The target is the probable septum site-determining protein MinC from Clostridium perfringens.

Target sequence: MRDDRIFIKGNKLGINAIINMDKFGNFDEMLDSLVEKLSRGKKFYKGATLTVTTDLKYINERQISKLKDVLFDEILIKDCIFEERLEKQSSVFSGVYEGRTKFVRKTVRSGQCLNYAGNLIIIGDVNNGGEVRAHGNVIVLGDLKGKVFAGDNGNENAIIAAYSLEPELISISGKITISPDDFEKTGYPEVARLNENNIIVEPYLPDKYSY

Starting minibinder sequence: SSFGVLDIDELLMRISQAKNEEEAKEIVREEMRRLREAGNDDQRTYYILDFILLIVVIAFRSGGDFDFDFD

Predicted complex (target, then binder):
């Protein structure tokens, strides 16, 4: 079974161990896991410079020295550099940043269909039975109750966002999710995006979007 | 727009005339401050303004080309 708490990547210049300290109960548990993982490929790491990218707030200077000593003794690394694991900007929510953006002041009613080959911003509602399609993002400044298809040309980065996200159906790049019969609205704006092959819905948090 | 009331259409038009993304964001932030100083405590209003910041990011990074279709 792969250990998903430590990721090793490398290139000609060195090797980077990316460590999520939140996944370990303590430093010693992390260090034991790191040594075990590096030992499996020891011939590739011997004499290498290892960059440890992790949450430095959990690691003090004594622990840094211990880790360096253990890795030198057990793995025979040349050097060890510590870097802060940058919290990824809400990059999992990137949206489509290309194409034209159209603003439409309209409520899309039952039986109506709106289609645009770009990003579409609806100042209004999408009622049950209404349908909206866009090649890029779709953002509804109101209640989204109908069907919305974003990234309709295959763009997996597209998002669907609404002041109140209560859809019959949403689609991003052909991946579809349908609201359950017992759906309850959340009372706050939400964003739907594709995560691998699944649509996920999350609260819109202003500090996630690099204001 | 009216004192203490958000006019979304007017705000979006002002944003579309901004020189760059940072100026557009500041237009939204100034509108937030104006409404708070006027005593607007409607949470829906501030959620909409936060959402308009997302729209600014999308619109300016997609080339800043706005197409308004107001019926």
């Amino acid at each position: 079974m792969r250990d998903d708490r430590i990721f090793i990547k490398g290139n000609k210049l060195g090797i980077n161990a990316i460590i999520n300290m939140d996944k370990f109960g303590n430093f010693d548990e992390m260090l034991d896991s790191l040594v075990e993982k590096l030992s499996r490929g020891k011939k590739f790491y011997k004499g290498a410079t290892l960059t440890v990218t992790t949450d430095l707030k959990y690691i003090n200077e004594r622990q840094i020295s211990k880790l360096k000593d253990v890795l030198f003794d057990e793995i025979l690394i040349k050097d060890c550099i510590f870097e802060e694991r940058l919290e990824k900007q809400s990059s999992v929510f990137s949206g489509v940043y290309e194409g034209r953006t159209k603003f439409v002041r309209k409520t899309v009613r039952s039986g109506q269909c709106l289609n645009y080959a770009g990003n579409l911003i609806i100042i209004g509602d999408v009622n049950n039975g209404g349908e909206v399609r866009a090649h890029g993002n779709v953002i509804v400044l109101g209640d989204l109750k109908g069907k919305v298809f974003a990234g309709d040309n295959g763009n997996e980065n597209a998002i669907i966002a609404a002041y109140s996200l209560e859809p019959e159906l949403i689609s991003i790049s052909g991946k579809i999710t349908i609201s359950p019969d017992d759906f309850e609205k959340t009372g706050y704006p939400e964003v739907a995006r594709l995560n691998e092959n699944n649509i996920i819905v999350e609260p819109y948090l202003p500090d996630k979007y690099s204001y | 727009s009216s004192f203490g009331v958000l006019d979304i259409d007017e705000l979006l038009m002002r944003i579309s005339q901004a020189k760059n993304e940072e100026e557009a964001k500041e237009i939204v932030r100034e509108e937030m401050r104006r409404l708070r100083e006027a005593g607007n405590d409607d949470q829906r209003t501030y959620y909409i303004l936060d959402f308009i910041l997302l729209i600014v990011v999308i619109a300016f990074r997609s080339g800043g080309d706005f197409d308004f279709d107001f019926d």

All structures and binding outcomes described here come from calculation, not from experiment.

The first variant changes R to M at binder position 44, in helix 3, and predicted binding is essentially unchanged. Although the pose shifts, methionine rests against target Y163 as arginine does, suggesting that this contact needs no positive charge. The starting design remains the baseline.

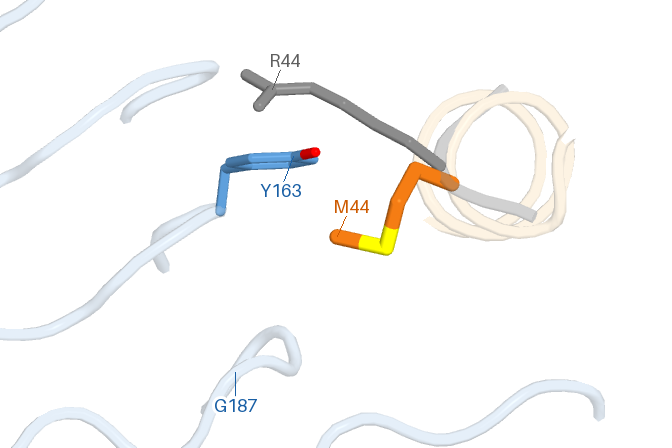
R to M at position 44 near target Y163 and G187, with the old side chain gray (overlaid on the new pose), the new one orange and target residues blue. Only one of the repeated predictions is pictured each time, with dashes for its possible hydrogen bonds; the text counts only contacts that most of the models share.

Mutating D to L at position 50, also in helix 3, is probably disfavored by the calculation. Leucine keeps the backbone hydrogen bond to target Y204 and the contact with P206, but no longer packs against Y204. Binder D65 also loses its backbone hydrogen bond to target T101, and either loss may contribute.

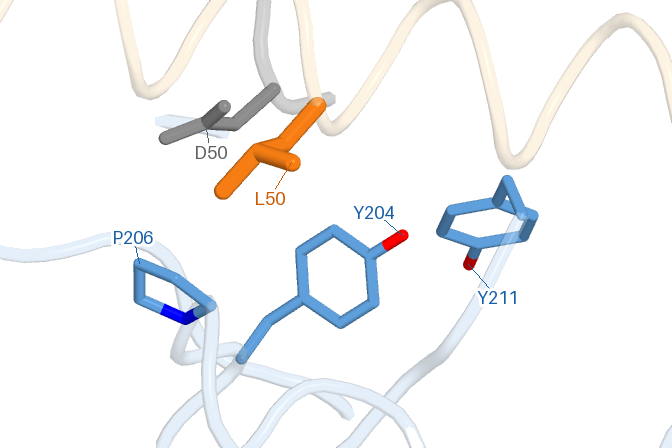
D to L at position 50, with target Y204, P206 and Y211.

A variant combining K to W at position 25, R to M at 29 and D to M at 67 is inferior by the score. In helix 2, W25 gives up a hydrogen bond to the backbone of target S210 while reaching K88, and M29 finds no stable partner. On the binder's strand, M67 preserves the backbone pairing and adds contacts with target R100 and Y116. The loss cannot be assigned to any one mutation.

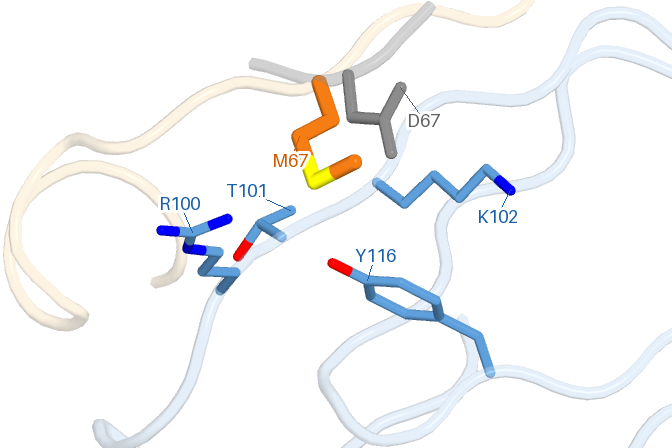
D to M at position 67, with target R100, T101, K102 and Y116.

D to W at position 50 is predicted to be tolerated, without displacing the baseline. In a shifted pose, tryptophan lies against target Y204, P206 and Y211. The acidic group therefore appears dispensable, while packing against Y204, which aspartate and tryptophan share and leucine lacks, may matter more.

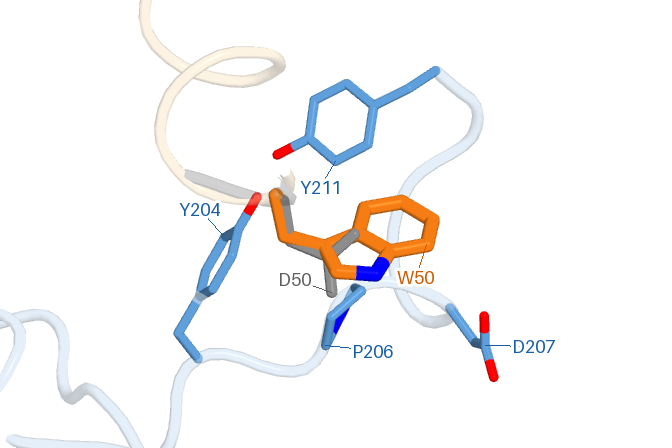
D to W at position 50, overlaid in the new pose beside target Y204, P206, D207 and Y211.

Together, D to W at position 9, F to M at 51 and R to W at 61 are predicted to improve binding greatly. In helix 1, W9 trades a salt bridge with target R105 for packing across F103, V104, R105 and I123. In helix 3, the flexible M51 occupies the hydrophobic site around target L141, A162 and P189, losing I139 and gaining Y163, while W61 contacts target V96 instead of Y97. Their contributions are not separable, and all three enter the new baseline.

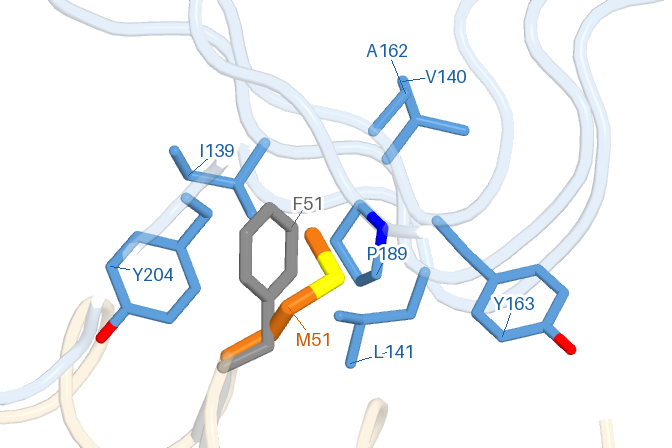
F to M at position 51, among target I139, L141, A162, Y163, P189 and Y204.

The next variant changes W to E at position 9, M to L at 51 and W to R at 61, and is superior by the score. Binder E9 restores the salt bridge with target R105, R61 returns to target Y97, and L51 keeps most of methionine's partners. Binder D69 also regains its backbone hydrogen bond to target R105. This variant becomes the baseline. It differs from the start only by E9 and L51, so neither tryptophan is needed for the predicted gain. A longer acidic side chain at 9, a smaller aliphatic one at 51, or both, may fit better.

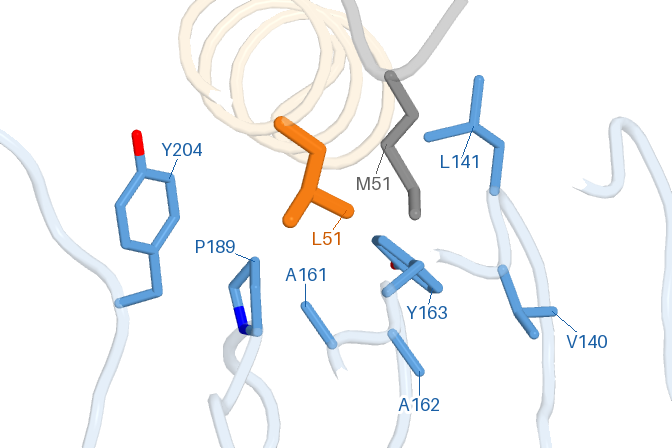
M to L at position 51, among target L141, A161, A162, Y163, P189 and Y204.

Y to V at position 47, in helix 3, leaves predicted binding about the same and is not retained. Valine still meets target Y163 and P189 but loses Y188, which suggests that the tyrosine ring is not essential.

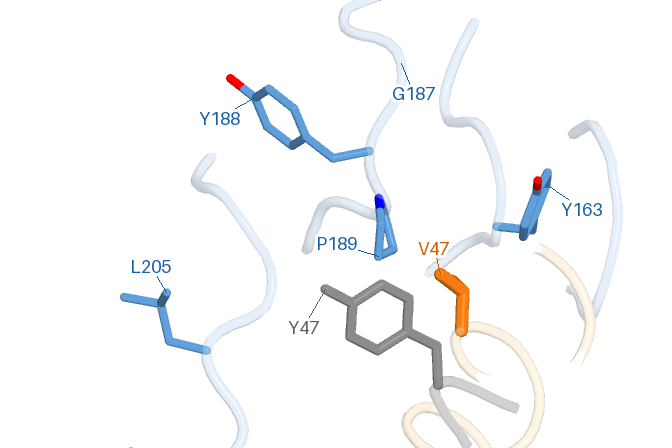
Y to V at position 47, with target Y163, Y188 and P189.

When Y to V at position 47 is joined by I to L at 55 and A to Y at 59, predicted binding is sharply reduced. Binder L55 holds target F103 and I121 but loses I139 and L141, and the bulky Y59 only grazes target T101, against which alanine fits. Because V47 alone is tolerated, the damage probably involves one or both of the other helix 3 mutations.

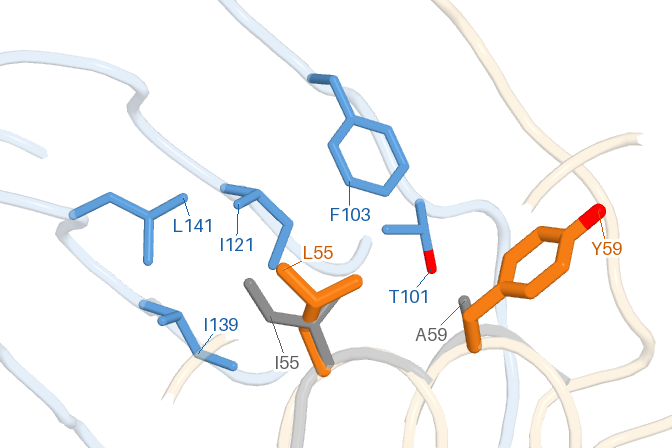
I to L at position 55 and A to Y at 59, with target T101, F103, I121, I139 and L141.

The calculation slightly favors I to V at position 58, in helix 3. The shorter side chain keeps target N119 and N137 and releases I139. The pose shifts, and binder R61 loses target Y97 while binder D65 loses its salt bridge to target R100. These contacts do not explain the small gain, but V58 joins the baseline.

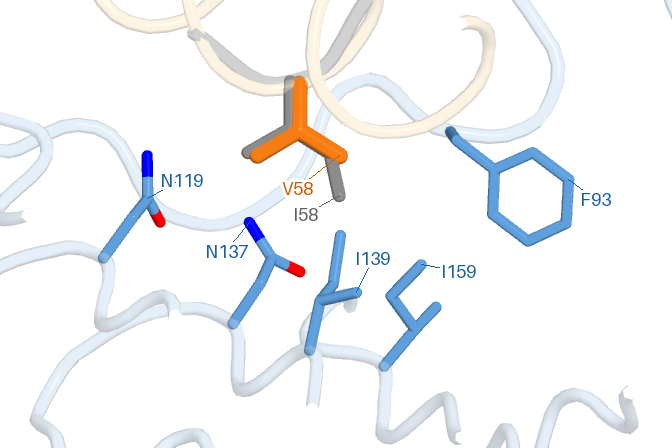
I to V at position 58, overlaid in the new pose beside target N119, N137 and I139.

Combining Q to M at position 17, Y to H at 47 and V to A at 57 gives a variant comparable to the baseline by the score. Binder M17 reaches target I15, whereas glutamine only brushes N11. H47 keeps tyrosine's partners and adds target L205, and neither residue at 57 makes a persistent contact. None of these mutations is kept.

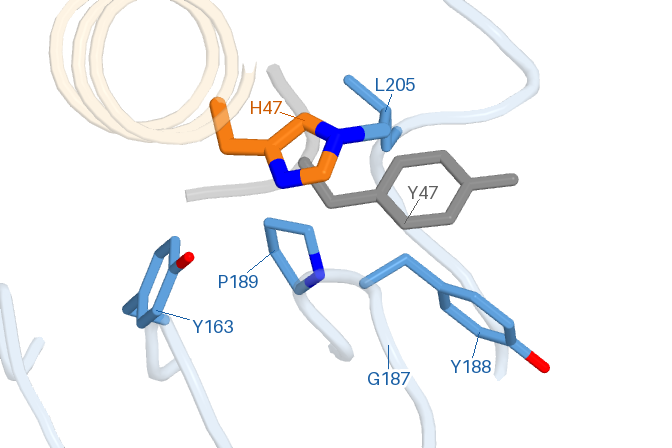
Y to H at position 47, with target Y163, Y188, P189 and L205.

On its own, Y to H at position 47 is predicted to be neutral, and the baseline stands. Histidine covers target Y163, Y188 and P189 as tyrosine does, reinforcing the impression of a permissive position.

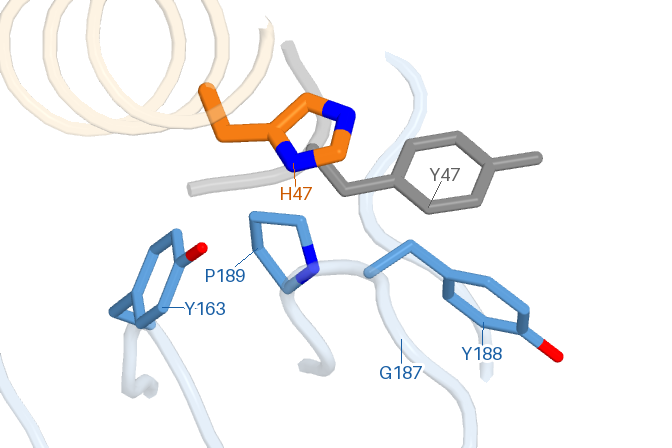
Y to H at position 47, with target Y163, G187, Y188 and P189.

With R to K at position 44, R to E at 61 and D to Q at 67, predicted binding is effectively unchanged. Binder K44 maintains the contact with target Y163, and position 61 has no steady partner with either charge. Binder Q67 preserves the strand pairing and adds a hydrogen bond to target Y116, but the set brings no net benefit and is dropped.

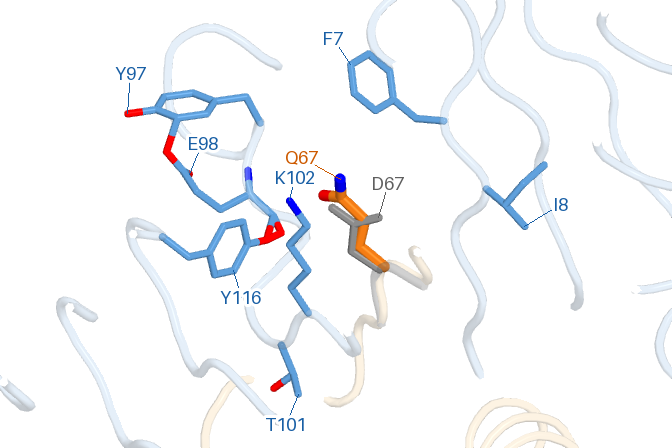
D to Q at position 67, overlaid in the new pose beside target T101, K102 and Y116.

L to F at position 54, D to I at 69 and F to E at 70 are together predicted to be severely damaging. In helix 3, F54 adds target F93 and Y211, but the pose shifts and binder I48 loses target L141. At the strand's end, I69 loses target V104 and the backbone hydrogen bond to R105. In the adjoining loop, E70 abandons phenylalanine's contacts with target F103, I123 and R105. A frayed strand end and a charge beside a hydrophobic surface are plausible causes, although crowding by F54 cannot be excluded.

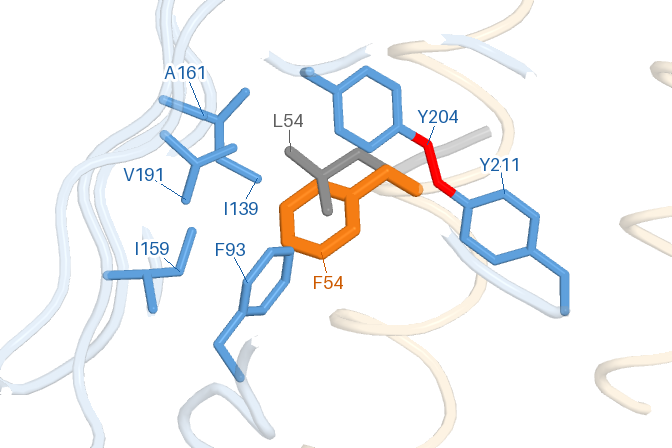
L to F at position 54, among target F93, I139, I159, Y204 and Y211.

Q to W at position 17, in helix 1, is neither favored nor disfavored by the calculation. Tryptophan lies against target G14, I15 and A48, and its backbone bonds with N11 and K12. Meanwhile binder F70 loses target F103 and I123, which may offset these additions. The baseline keeps Q17.

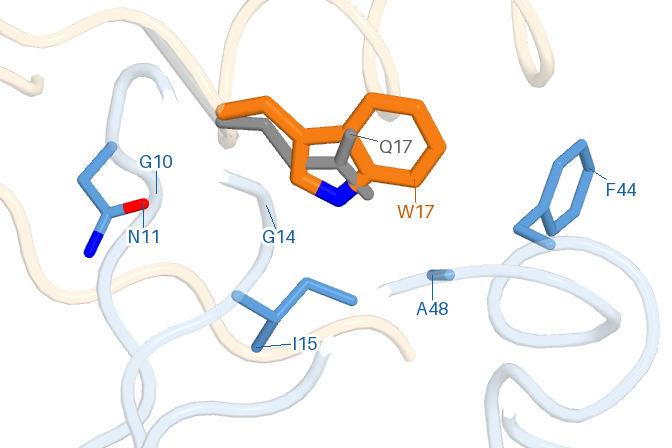
Q to W at position 17, overlaid in the new pose beside target N11, G14, I15 and A48.

Changing L to M at position 53, in helix 3, has little effect on predicted binding and is not carried forward. Leucine only skims target Y204 and Y211, and methionine likewise skims Y204 and S210, consistent with a peripheral role.

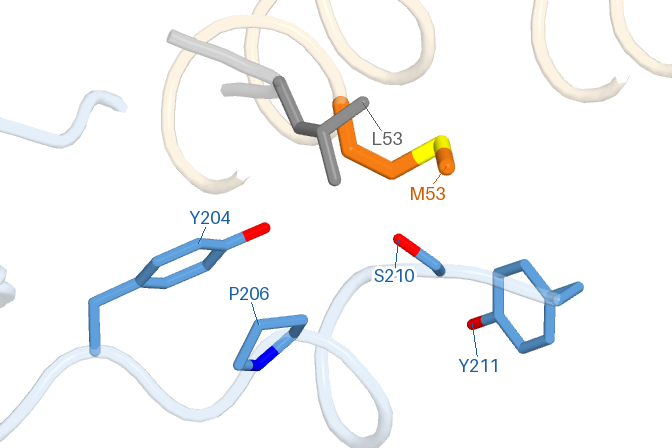
L to M at position 53, with target Y204, P206, S210 and Y211.

D to N at position 65, on the strand, is predicted to be slightly advantageous and is adopted. Like aspartate, asparagine rests against target R100 and pairs with the backbone of T101, so the contacts leave the gain unexplained. The baseline already lacks the salt bridge from this position to target R100, which may make the charge easy to give up.

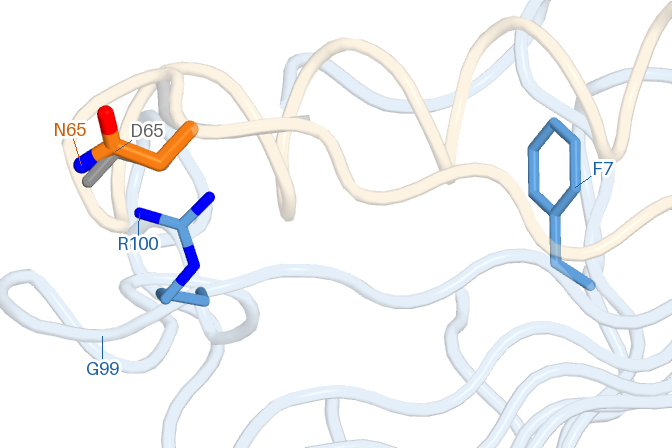
D to N at position 65, with target F7, G99 and R100.

The best design overall carries D to E at position 9, F to L at 51, I to V at 58 and D to N at 65. It is far superior to the start by the score, and its interface is predicted with confidence.

Final sequence: SSFGVLDIEELLMRISQAKNEEEAKEIVREEMRRLREAGNDDQRTYYILDLILLIVVVAFRSGGNFDFDFD

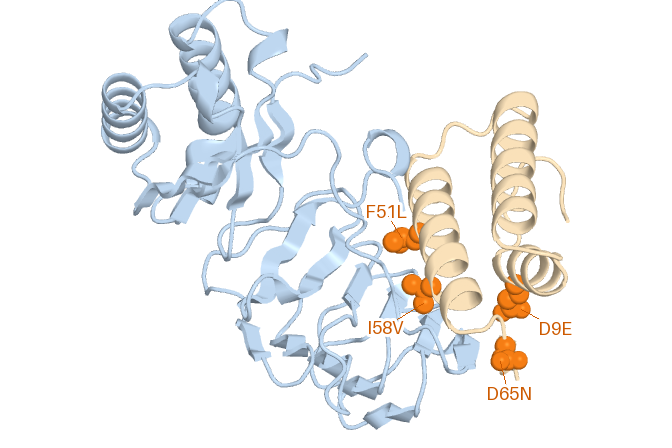
The final complex, with the target pale blue, the binder pale orange and the side chains that differ from the start as orange spheres.

The predictions favor a binder that presents an aliphatic helical face to this target. Binder L51 sits among target L141, A162, Y163 and P189; L54 meets target I139, I159 and Y204; and I55 spans target F103, I121, I139 and L141. Compact residues follow, with valine slightly preferred at 58 and A59 against target T101. Alongside, binder residues 65 to 69 pair through their backbone with target T101, F103 and R105. The hydrophobic binder residues L12, F66, F68 and F70 gather around target F103, and E9 supplies an acidic partner for target R105.

Binder positions 17, 44, 47 and 53 accept the substitutions tested, and extra contacts there bring no predicted reward. Leucine at 50 is probably best avoided, as is the combination of W25, M29 and M67. The calculation most strongly disfavors the combinations that reshape positions 55 and 59, or that enlarge 54 while replacing D69 and F70. Overall, it favors keeping both the close fit of helix 3 and the full length of the strand pairing.